User: The target is an archaeal PTS EIIA type-2 domain-containing protein.

Target sequence: MYLKLLFSARMNISRMRMFKIILERELPELVIIIGIANFRHRIEALKEISQFLMRRKIVSKDYLRALIEREERYPTGLRISRDLAVALPHAHIRYTLKQALMVALLEHPIEFKCMGSPDKTVMVQAIIIVAVKNLERSTKILRRLGDLLSKETFSRAIWMKDSDYLLKLLTSLCSEDCQLKQSSFSES

Starting minibinder: MDEEEEETLRRIRRAFLEWLREERRKGVSGFSFNVFVFLAIIAFAMFNGEPDDDVARELRREARDAE

Modelled complex:
């Protein structure tokens, strides 16, 4: 009897494809969310992430369909260094109810088709969701995200699954935390 | 599309093109430049809703040329 209960509990966890939020920081204009997940396939990942965002009232109900359709037409697998790739699934801002930046750290890499080259694939180690409503502010965040994705410190944070340091890096994309301005100050 | 949205779209295009030129002038590597180009494409697609318009096509051409 106890062995059956133990097997049943372990099988339920494996079947559910664990997706767990481990860190969250709510800033005035942006919610930062870091999760850990073990997804089997990109469609499962997009479904689970979208359902989470919908339950949290971050995105509207049509977001899931829009996200999957966009990924099929315009894949977002992107190699950011020799050893690391990420996915950047996105949908129209009309589906965004609350601004958020979410990183799902993958315990096992999953396959995405390559951005710009859909005949190729890449194994991604993180899925990054940017949900924005204000377009001018979104431009600034996206440019800063581009700079961050280019840095070795970001790749190391993903590789090591250093969620606390990753939260610090992601928080630095927002204007309201001036810690980065102070760091830049020390360089001059 | 109303005039306010059109003006916002022009500002976005200008901001990302200026950013891409600045990064290329810095001698940014192939991976990093591709990230910047594709984030610009994502930004435009998120606002416009359709990523295969003339702007998105032009940005993709620039990405291929940079590789």
């Amino acid at each position: 009897m106890y062995l059956k209960l133990l097997f049943s509990a372990r099988m339920n966890i494996s079947r559910m494809r664990m997706f767990k939020i481990i860190l969250e920081r709510e800033l005035p204009e942006l919610v930062i969310i870091i999760g850990i997940a073990n997804f089997r396939h990109r469609i499962e990942a997009l479904k689970e992430i979208s359902q989470f965002l919908m339950r949290r009232k971050i995105v509207s109900k049509d977001y899931l369909r829009a996200l999957i359709e966009r990924e099929e037409r315009y894949p977002t697998g992107l190699r950011i260094s020799r050893d690391l790739a990420v996915a950047l699934p996105h949908a129209h801002i009309r589906y965004t109810l609350k601004q958020a930046l979410m990183v799902a750290l993958l315990e096992h890499p999953i396959e995405f088709k390559c951005m710009g080259s859909p005949d190729k694939t890449v194994m991604v180690q993180a899925i990054i969701i940017v949900a924005v409503k204000n377009l001018e502010r979104s431009t600034k965040i996206l440019r800063r995200l581009g700079d961050l994705l280019s840095k070795e410190t970001f790749s190391r944070a993903i590789w090591m699954k250093d969620s606390d340091y990753l939260l610090k890096l992601l928080t630095s994309l927002c204007s309201e935390d001036c810690q980065l301005k102070q760091s830049s100050f020390s360089e001059s | 599309m109303d005039e306010e949205e059109e003006e916002t779209l022009r500002r976005i295009r200008r901001a990302f093109l200026e950013w891409l030129r600045e990064e290329r002038r810095k001698g940014v590597s192939g991976f990093s430049f591709n990230v910047f180009v594709f984030l610009a494409i994502i930004a435009f697609a998120m606002f416009n809703g359709e990523p295969d318009d003339d702007v998105a096509r032009e940005l993709r051409r620039e990405a291929r040329d940079a590789e």

All structures and binding effects discussed here are computed, not measured.

What do the binder swaps R11->K, E23->V and I42->T do?

Expert: This mutant ranks worse, so the starting design remains the template. There, in helix 1, R11 forms a salt bridge with target E136 and E23 lies near the like-charged target D147. In helix 2, I42 rests against target L88, H90 and M115. The mutant cannot be placed reliably, though polar threonine may suit that largely nonpolar patch poorly.

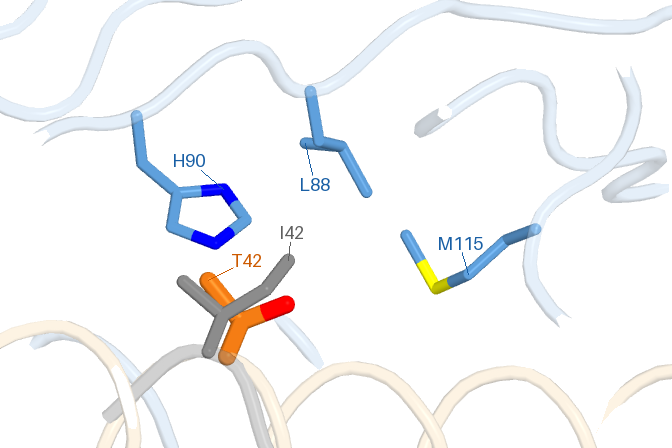
I42->T beside target L88, H90 and M115, with the old side chain gray, the new one orange and target residues blue. Only one of the repeated predictions is pictured each time, with dashes for its possible hydrogen bonds; a bond that most other predictions lack is treated as absent in the text.

User: What about F38->V, N48->Y and E50->D?

Expert: Together they are predicted to weaken binding. In the template, F38 on helix 2 covers target L78, M115 and G116, while in the following loop N48 grazes target H92 and E50 pairs with target R73. Without a dependable model of the new complex, the cause is unclear.

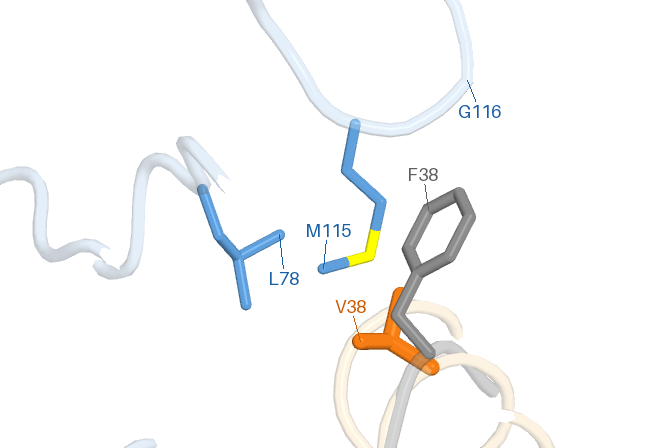
F38->V with target L78, M115 and G116.

User: And F38->M, L39->K and A43->N?

Expert: That combination ranks far worse. All three sit in helix 2, where L39 meets target L145 and A43 brushes target L142. The new contacts are uncertain. Burying a charged lysine among leucines is a plausible cost, but that swap is not isolated.

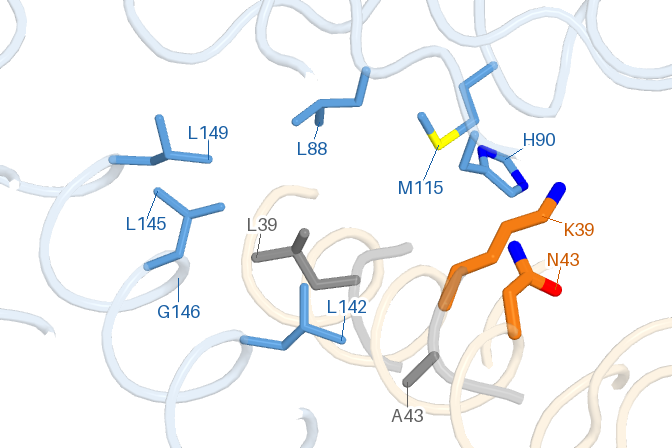
L39->K and A43->N overlaid on the template's pose, near target L142, L145, G146 and L149.

User: What does L39->F do alone?

Expert: It is predicted to weaken binding. Leucine fits against target L145, whereas the mutant finds no convincing pose. Both side chains are hydrophobic, so the ring may be too bulky or rigid here.

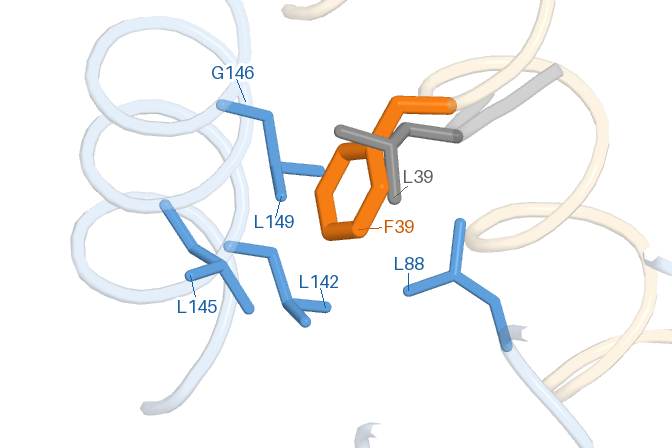
L39->F among target L88, L142, L145, G146 and L149.

User: How do E23->L and F47->Y fare?

Expert: They rank about the same as the template, which stays. L23 removes a negative charge near target D147 but makes no lasting contact. At the end of helix 2, Y47 keeps the backbone hydrogen bond to target H92 and the packing on L135, but loses target I93. Binder L39 also loses target L145.

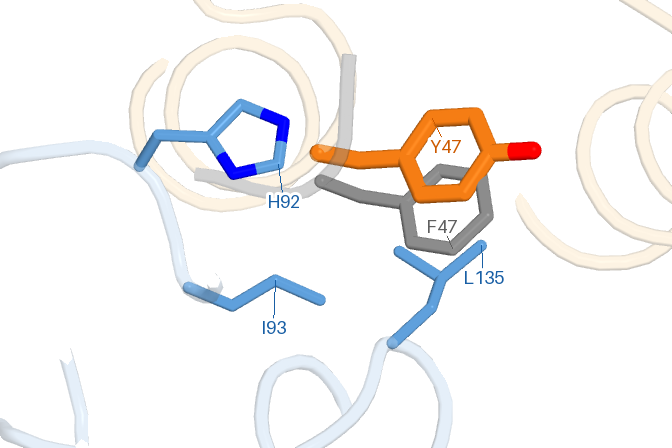
F47->Y with target H92, I93 and L135.

User: What happens with A45->L and D52->L?

Expert: The pair is predicted to weaken binding greatly. In the template, A45 on helix 2 just reaches target R70 and H90, and loop residue D52 has no stable partner on the target. Leucine might crowd position 45, but with no reliable pose this is conjecture.

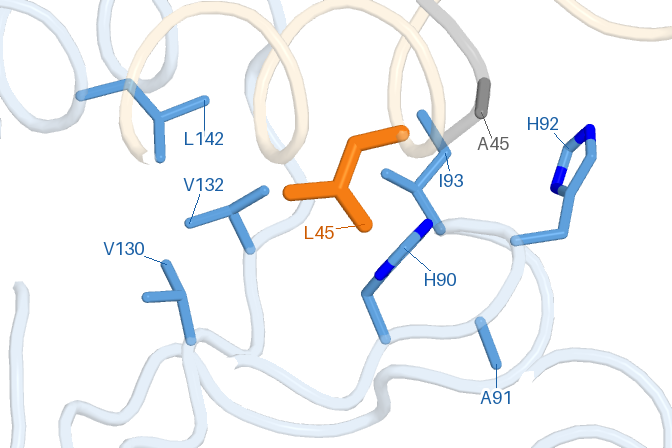
A45->L overlaid on the template's pose, near target H90, A91, H92 and I93.

User: And V35->I with F38->N?

Expert: This mutant ranks far better and becomes the template. On helix 2, I35 keeps valine's contacts with target I80 and L149 and adds G146 and S150. N38 still meets target L78 and M115, but not G116. Binder L39 gains target G146, and binder F47 gains target S138. An extra methyl at 35 and less bulk at 38 may seat the helix more snugly, though neither swap can be credited alone.

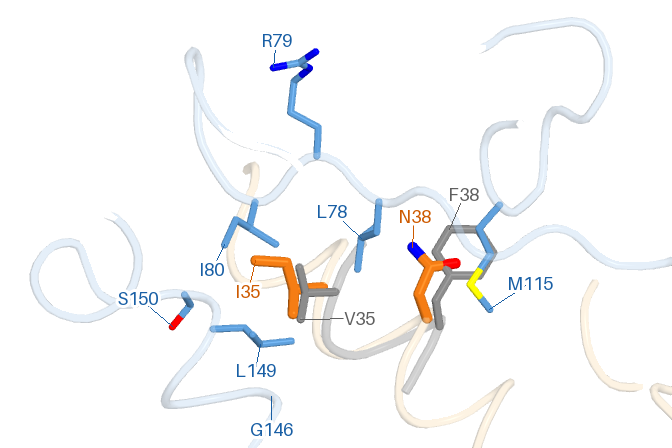
V35->I and F38->N with target L78, I80, M115, G146, L149 and S150.

User: What does I42->V do?

Expert: Predicted binding is essentially unchanged, and I42 stays. The shorter valine loses target L88 but holds H90 and M115, suggesting that reaching L88 is dispensable.

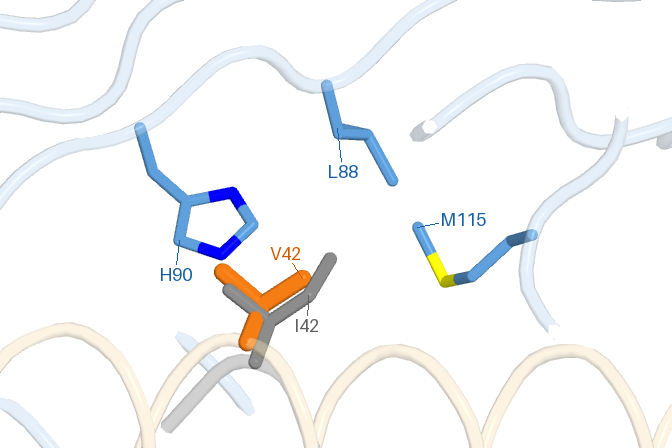
I42->V beside target L88, H90 and M115.

User: How about F36->W and N38->G?

Expert: They rank far worse. On helix 2, W36 keeps target G146 but trades D147 for R143. G38 loses target L78 and scarcely reaches M115. Glycine removes packing and tends to destabilize helices, although the larger ring at 36 could also contribute.

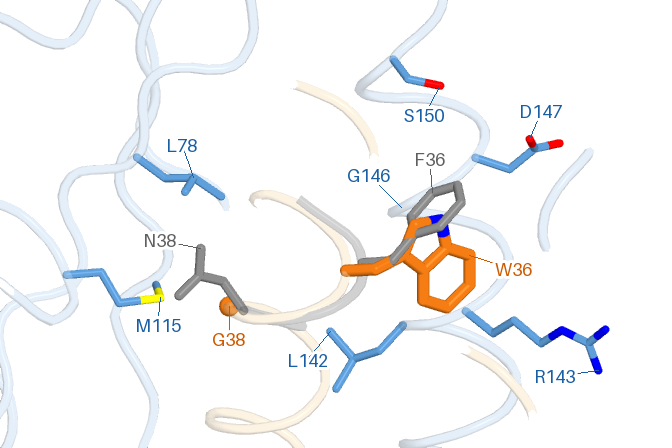
F36->W and N38->G with target L78, M115, R143, G146 and D147.

User: And I42->L with A43->N?

Expert: These are predicted to weaken binding sharply. L42 retains target L88 and H90 but exchanges M115 for L142. Where alanine only skims target L142, N43 packs against it and hydrogen-bonds to target S138 and T139. The added contacts do not explain the drop, but stripping water from an amide may cost more than those bonds repay.

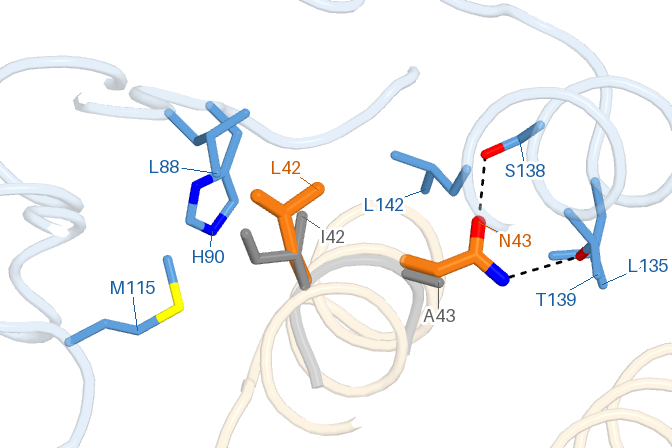
I42->L and A43->N with target L88, H90, M115, S138, T139 and L142.

User: What comes of A15->I?

Expert: It is predicted to strengthen binding and joins the template. Alanine at this helix 1 position makes no persistent contact, while isoleucine reaches target T139 and R143. The larger hydrophobic side chain probably covers the nonpolar parts of both.

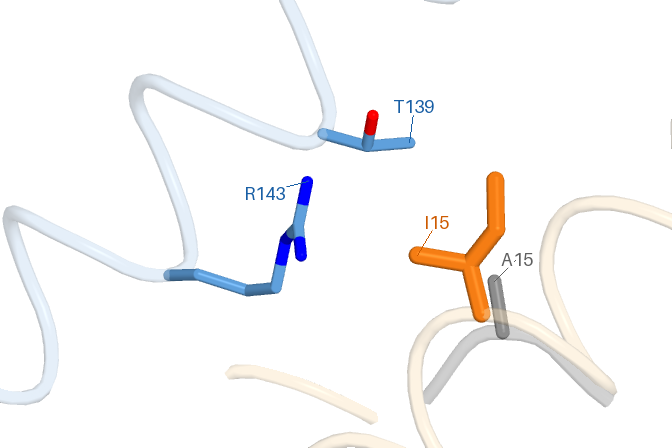
A15->I beside target T139 and R143.

User: What about S32->Q, M46->L and E50->D?

Expert: The mutant ranks better, and all three swaps carry forward. On helix 2, S32 hardly reaches target S150, whereas the longer Q32 packs against it and forms a hydrogen bond. L46 keeps the backbone hydrogen bond with target I93 but gives up methionine's packing on H90 and I93. E50 by now only skirts target R70, R73 and Y74, and D50 brushes just Y74.

Elsewhere, binder L39, I42 and N48 gain target L145, L142 and H92, respectively. Binder I15 loses target R143, F36 loses target S150, and F47 loses its bond to target H92. Amid so much rearrangement, the glutamine's bond is only one possible explanation.

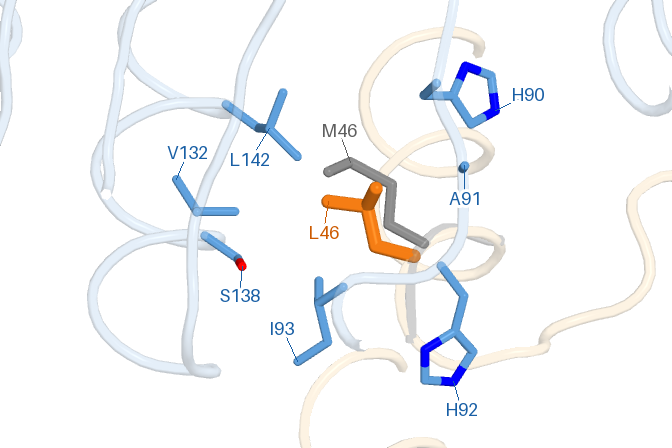
M46->L with target H90, H92, I93 and V132.

User: How does D52->T do?

Expert: It ranks worse. Aspartate's faint contact with target Y74 disappears. Binder I41 gains target M115, while R60 on binder helix 3 loses target G116. The effect may be indirect, through the shape of the loop.

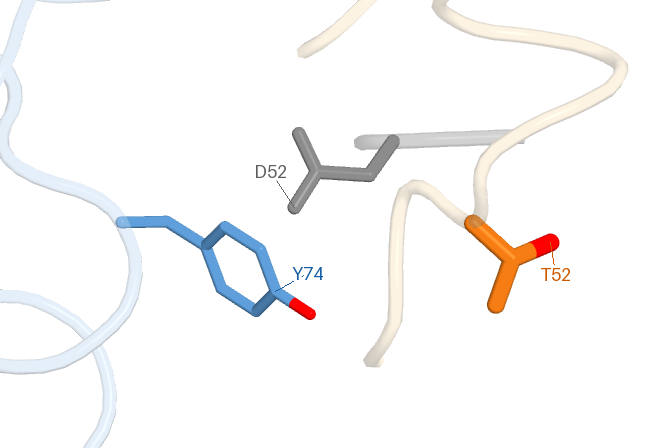
D52->T near target Y74.

User: And I41->V together with D52->T?

Expert: This too is predicted to weaken binding. Neither isoleucine nor valine at 41, in helix 2, steadily engages the target. T52 now lies against target Y74, yet binder R60 again loses target G116.

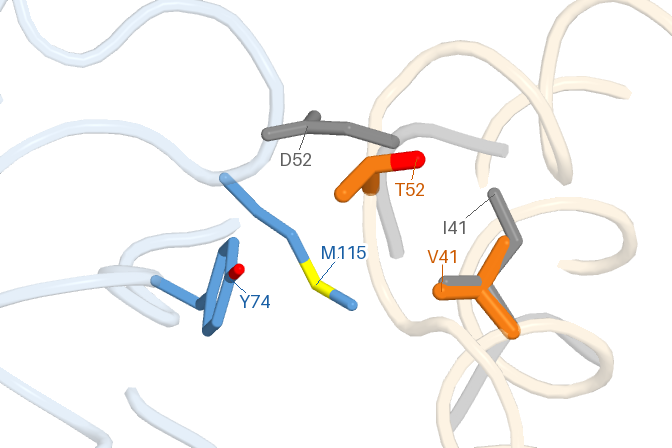
D52->T and I41->V with target Y74 and M115.

User: What does N38->A do?

Expert: Alanine ranks worse, although it meets target L78 and M115 as asparagine does. Binder I15 regains target R143, but Q32 loses its hydrogen bond to target S150 and R60 loses target G116. Asparagine may help set the angle at which the binder sits.

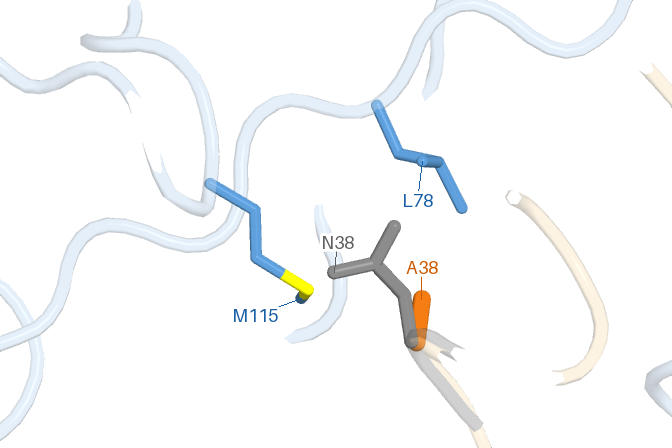
N38->A beside target L78 and M115.

User: How about I12->V, D52->T and A63->V?

Expert: The trio is predicted to weaken binding. In helix 1, V12 firms up a marginal contact with target L135, and T52 does likewise with target Y74, which also hydrogen-bonds to binder D50. Position 63 in helix 3 has no steady contact either way. These contacts do not explain the loss, though every mutant carrying T52 so far ranks worse.

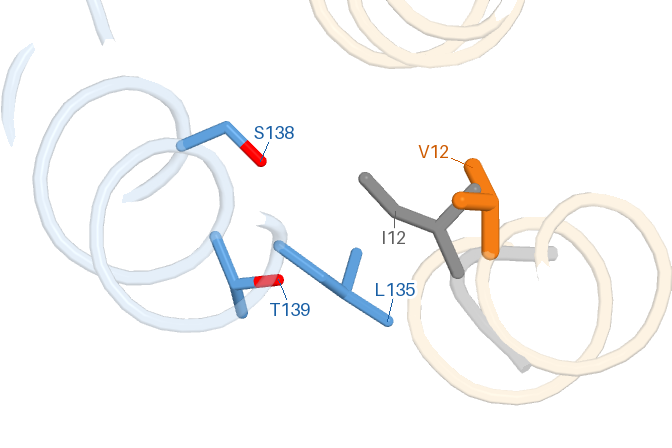
I12->V with target L135, S138 and T139.

User: And E5->R, F16->Y and F36->L?

Expert: This mutant ranks worse. In helix 1, E5 hydrogen-bonds to target H92 and forms a salt bridge with target R94; the positive R5 does neither. Y16 keeps target R143 but loses T139 and L142, and L36 keeps target G146 but loses D147. Binder I35 and R60 lose target G146 and G116, respectively, and binder E23 nears the like-charged target D147. Both charge mismatch and thinner packing could matter.

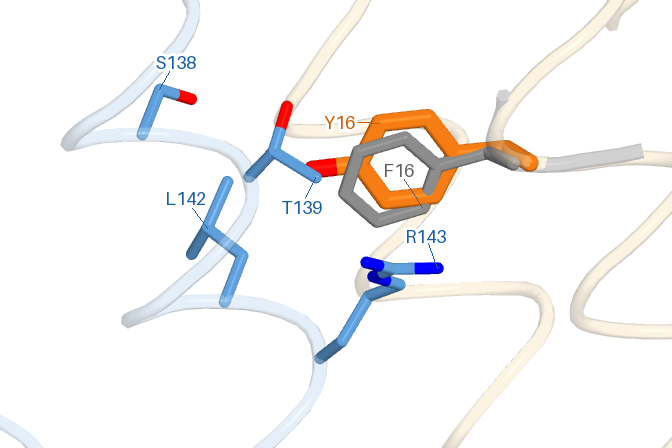
F16->Y with target S138, T139, L142 and R143.

User: What about L39->I with I42->V?

Expert: The ranking hardly moves, so the template stays. Like leucine, I39 touches target L142, L145, G146 and L149. V42 keeps target H90 and M115 but loses L88 and L142, while binder N48 gains a hydrogen bond to target H92. Both sites seem to tolerate these similar aliphatic side chains.

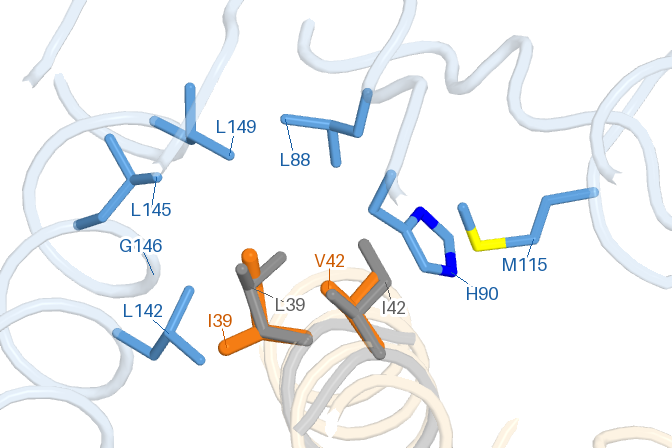
L39->I and I42->V with target L88, H90, M115, L142, L145 and L149.

User: Which design is best overall, and what does this target want?

Expert: The best carries A15->I, S32->Q, V35->I, F38->N, M46->L and E50->D. It ranks far better than the start, with a confidently predicted interface.

Final sequence: MDEEEEETLRRIRRIFLEWLREERRKGVSGFQFNIFVNLAIIAFALFNGDPDDDVARELRREARDAE

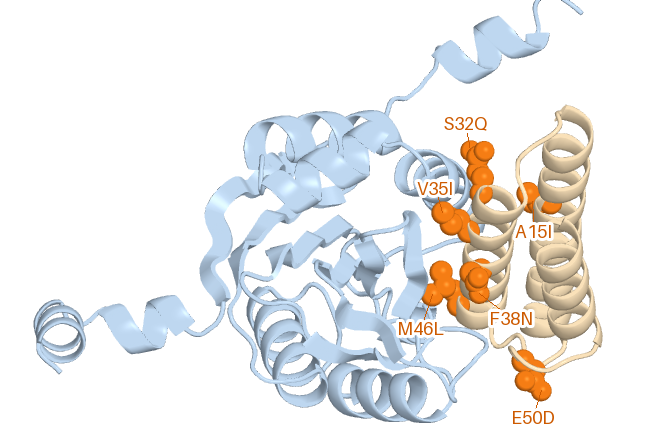
The final complex, with the target pale blue, the binder pale orange and side chains that differ from the start as orange spheres.

The predictions favor a binder whose helix 2 presents branched aliphatic side chains: I35 against target I80 and L149, leucine or isoleucine at 39 along target L142 to L149, and isoleucine or valine at 42 against target H90 and M115. Beside them, asparagine is preferred to alanine at 38, Q32 offers a hydrogen bond to target S150, and the backbone at 46 bonds to target I93.

On helix 1, they favor isoleucine over alanine at 15. The best design also keeps a negative E5 opposite target R94, and F16 and F36 against the target helix spanning T139 to D147.

The predictions disfavor phenylalanine at 39 and threonine at 52. Lysine at 39, glycine at 38, asparagine at 43 and leucine at 45 also look risky, though they appear only in combined swaps. Extra contacts alone do not ensure stronger predicted binding.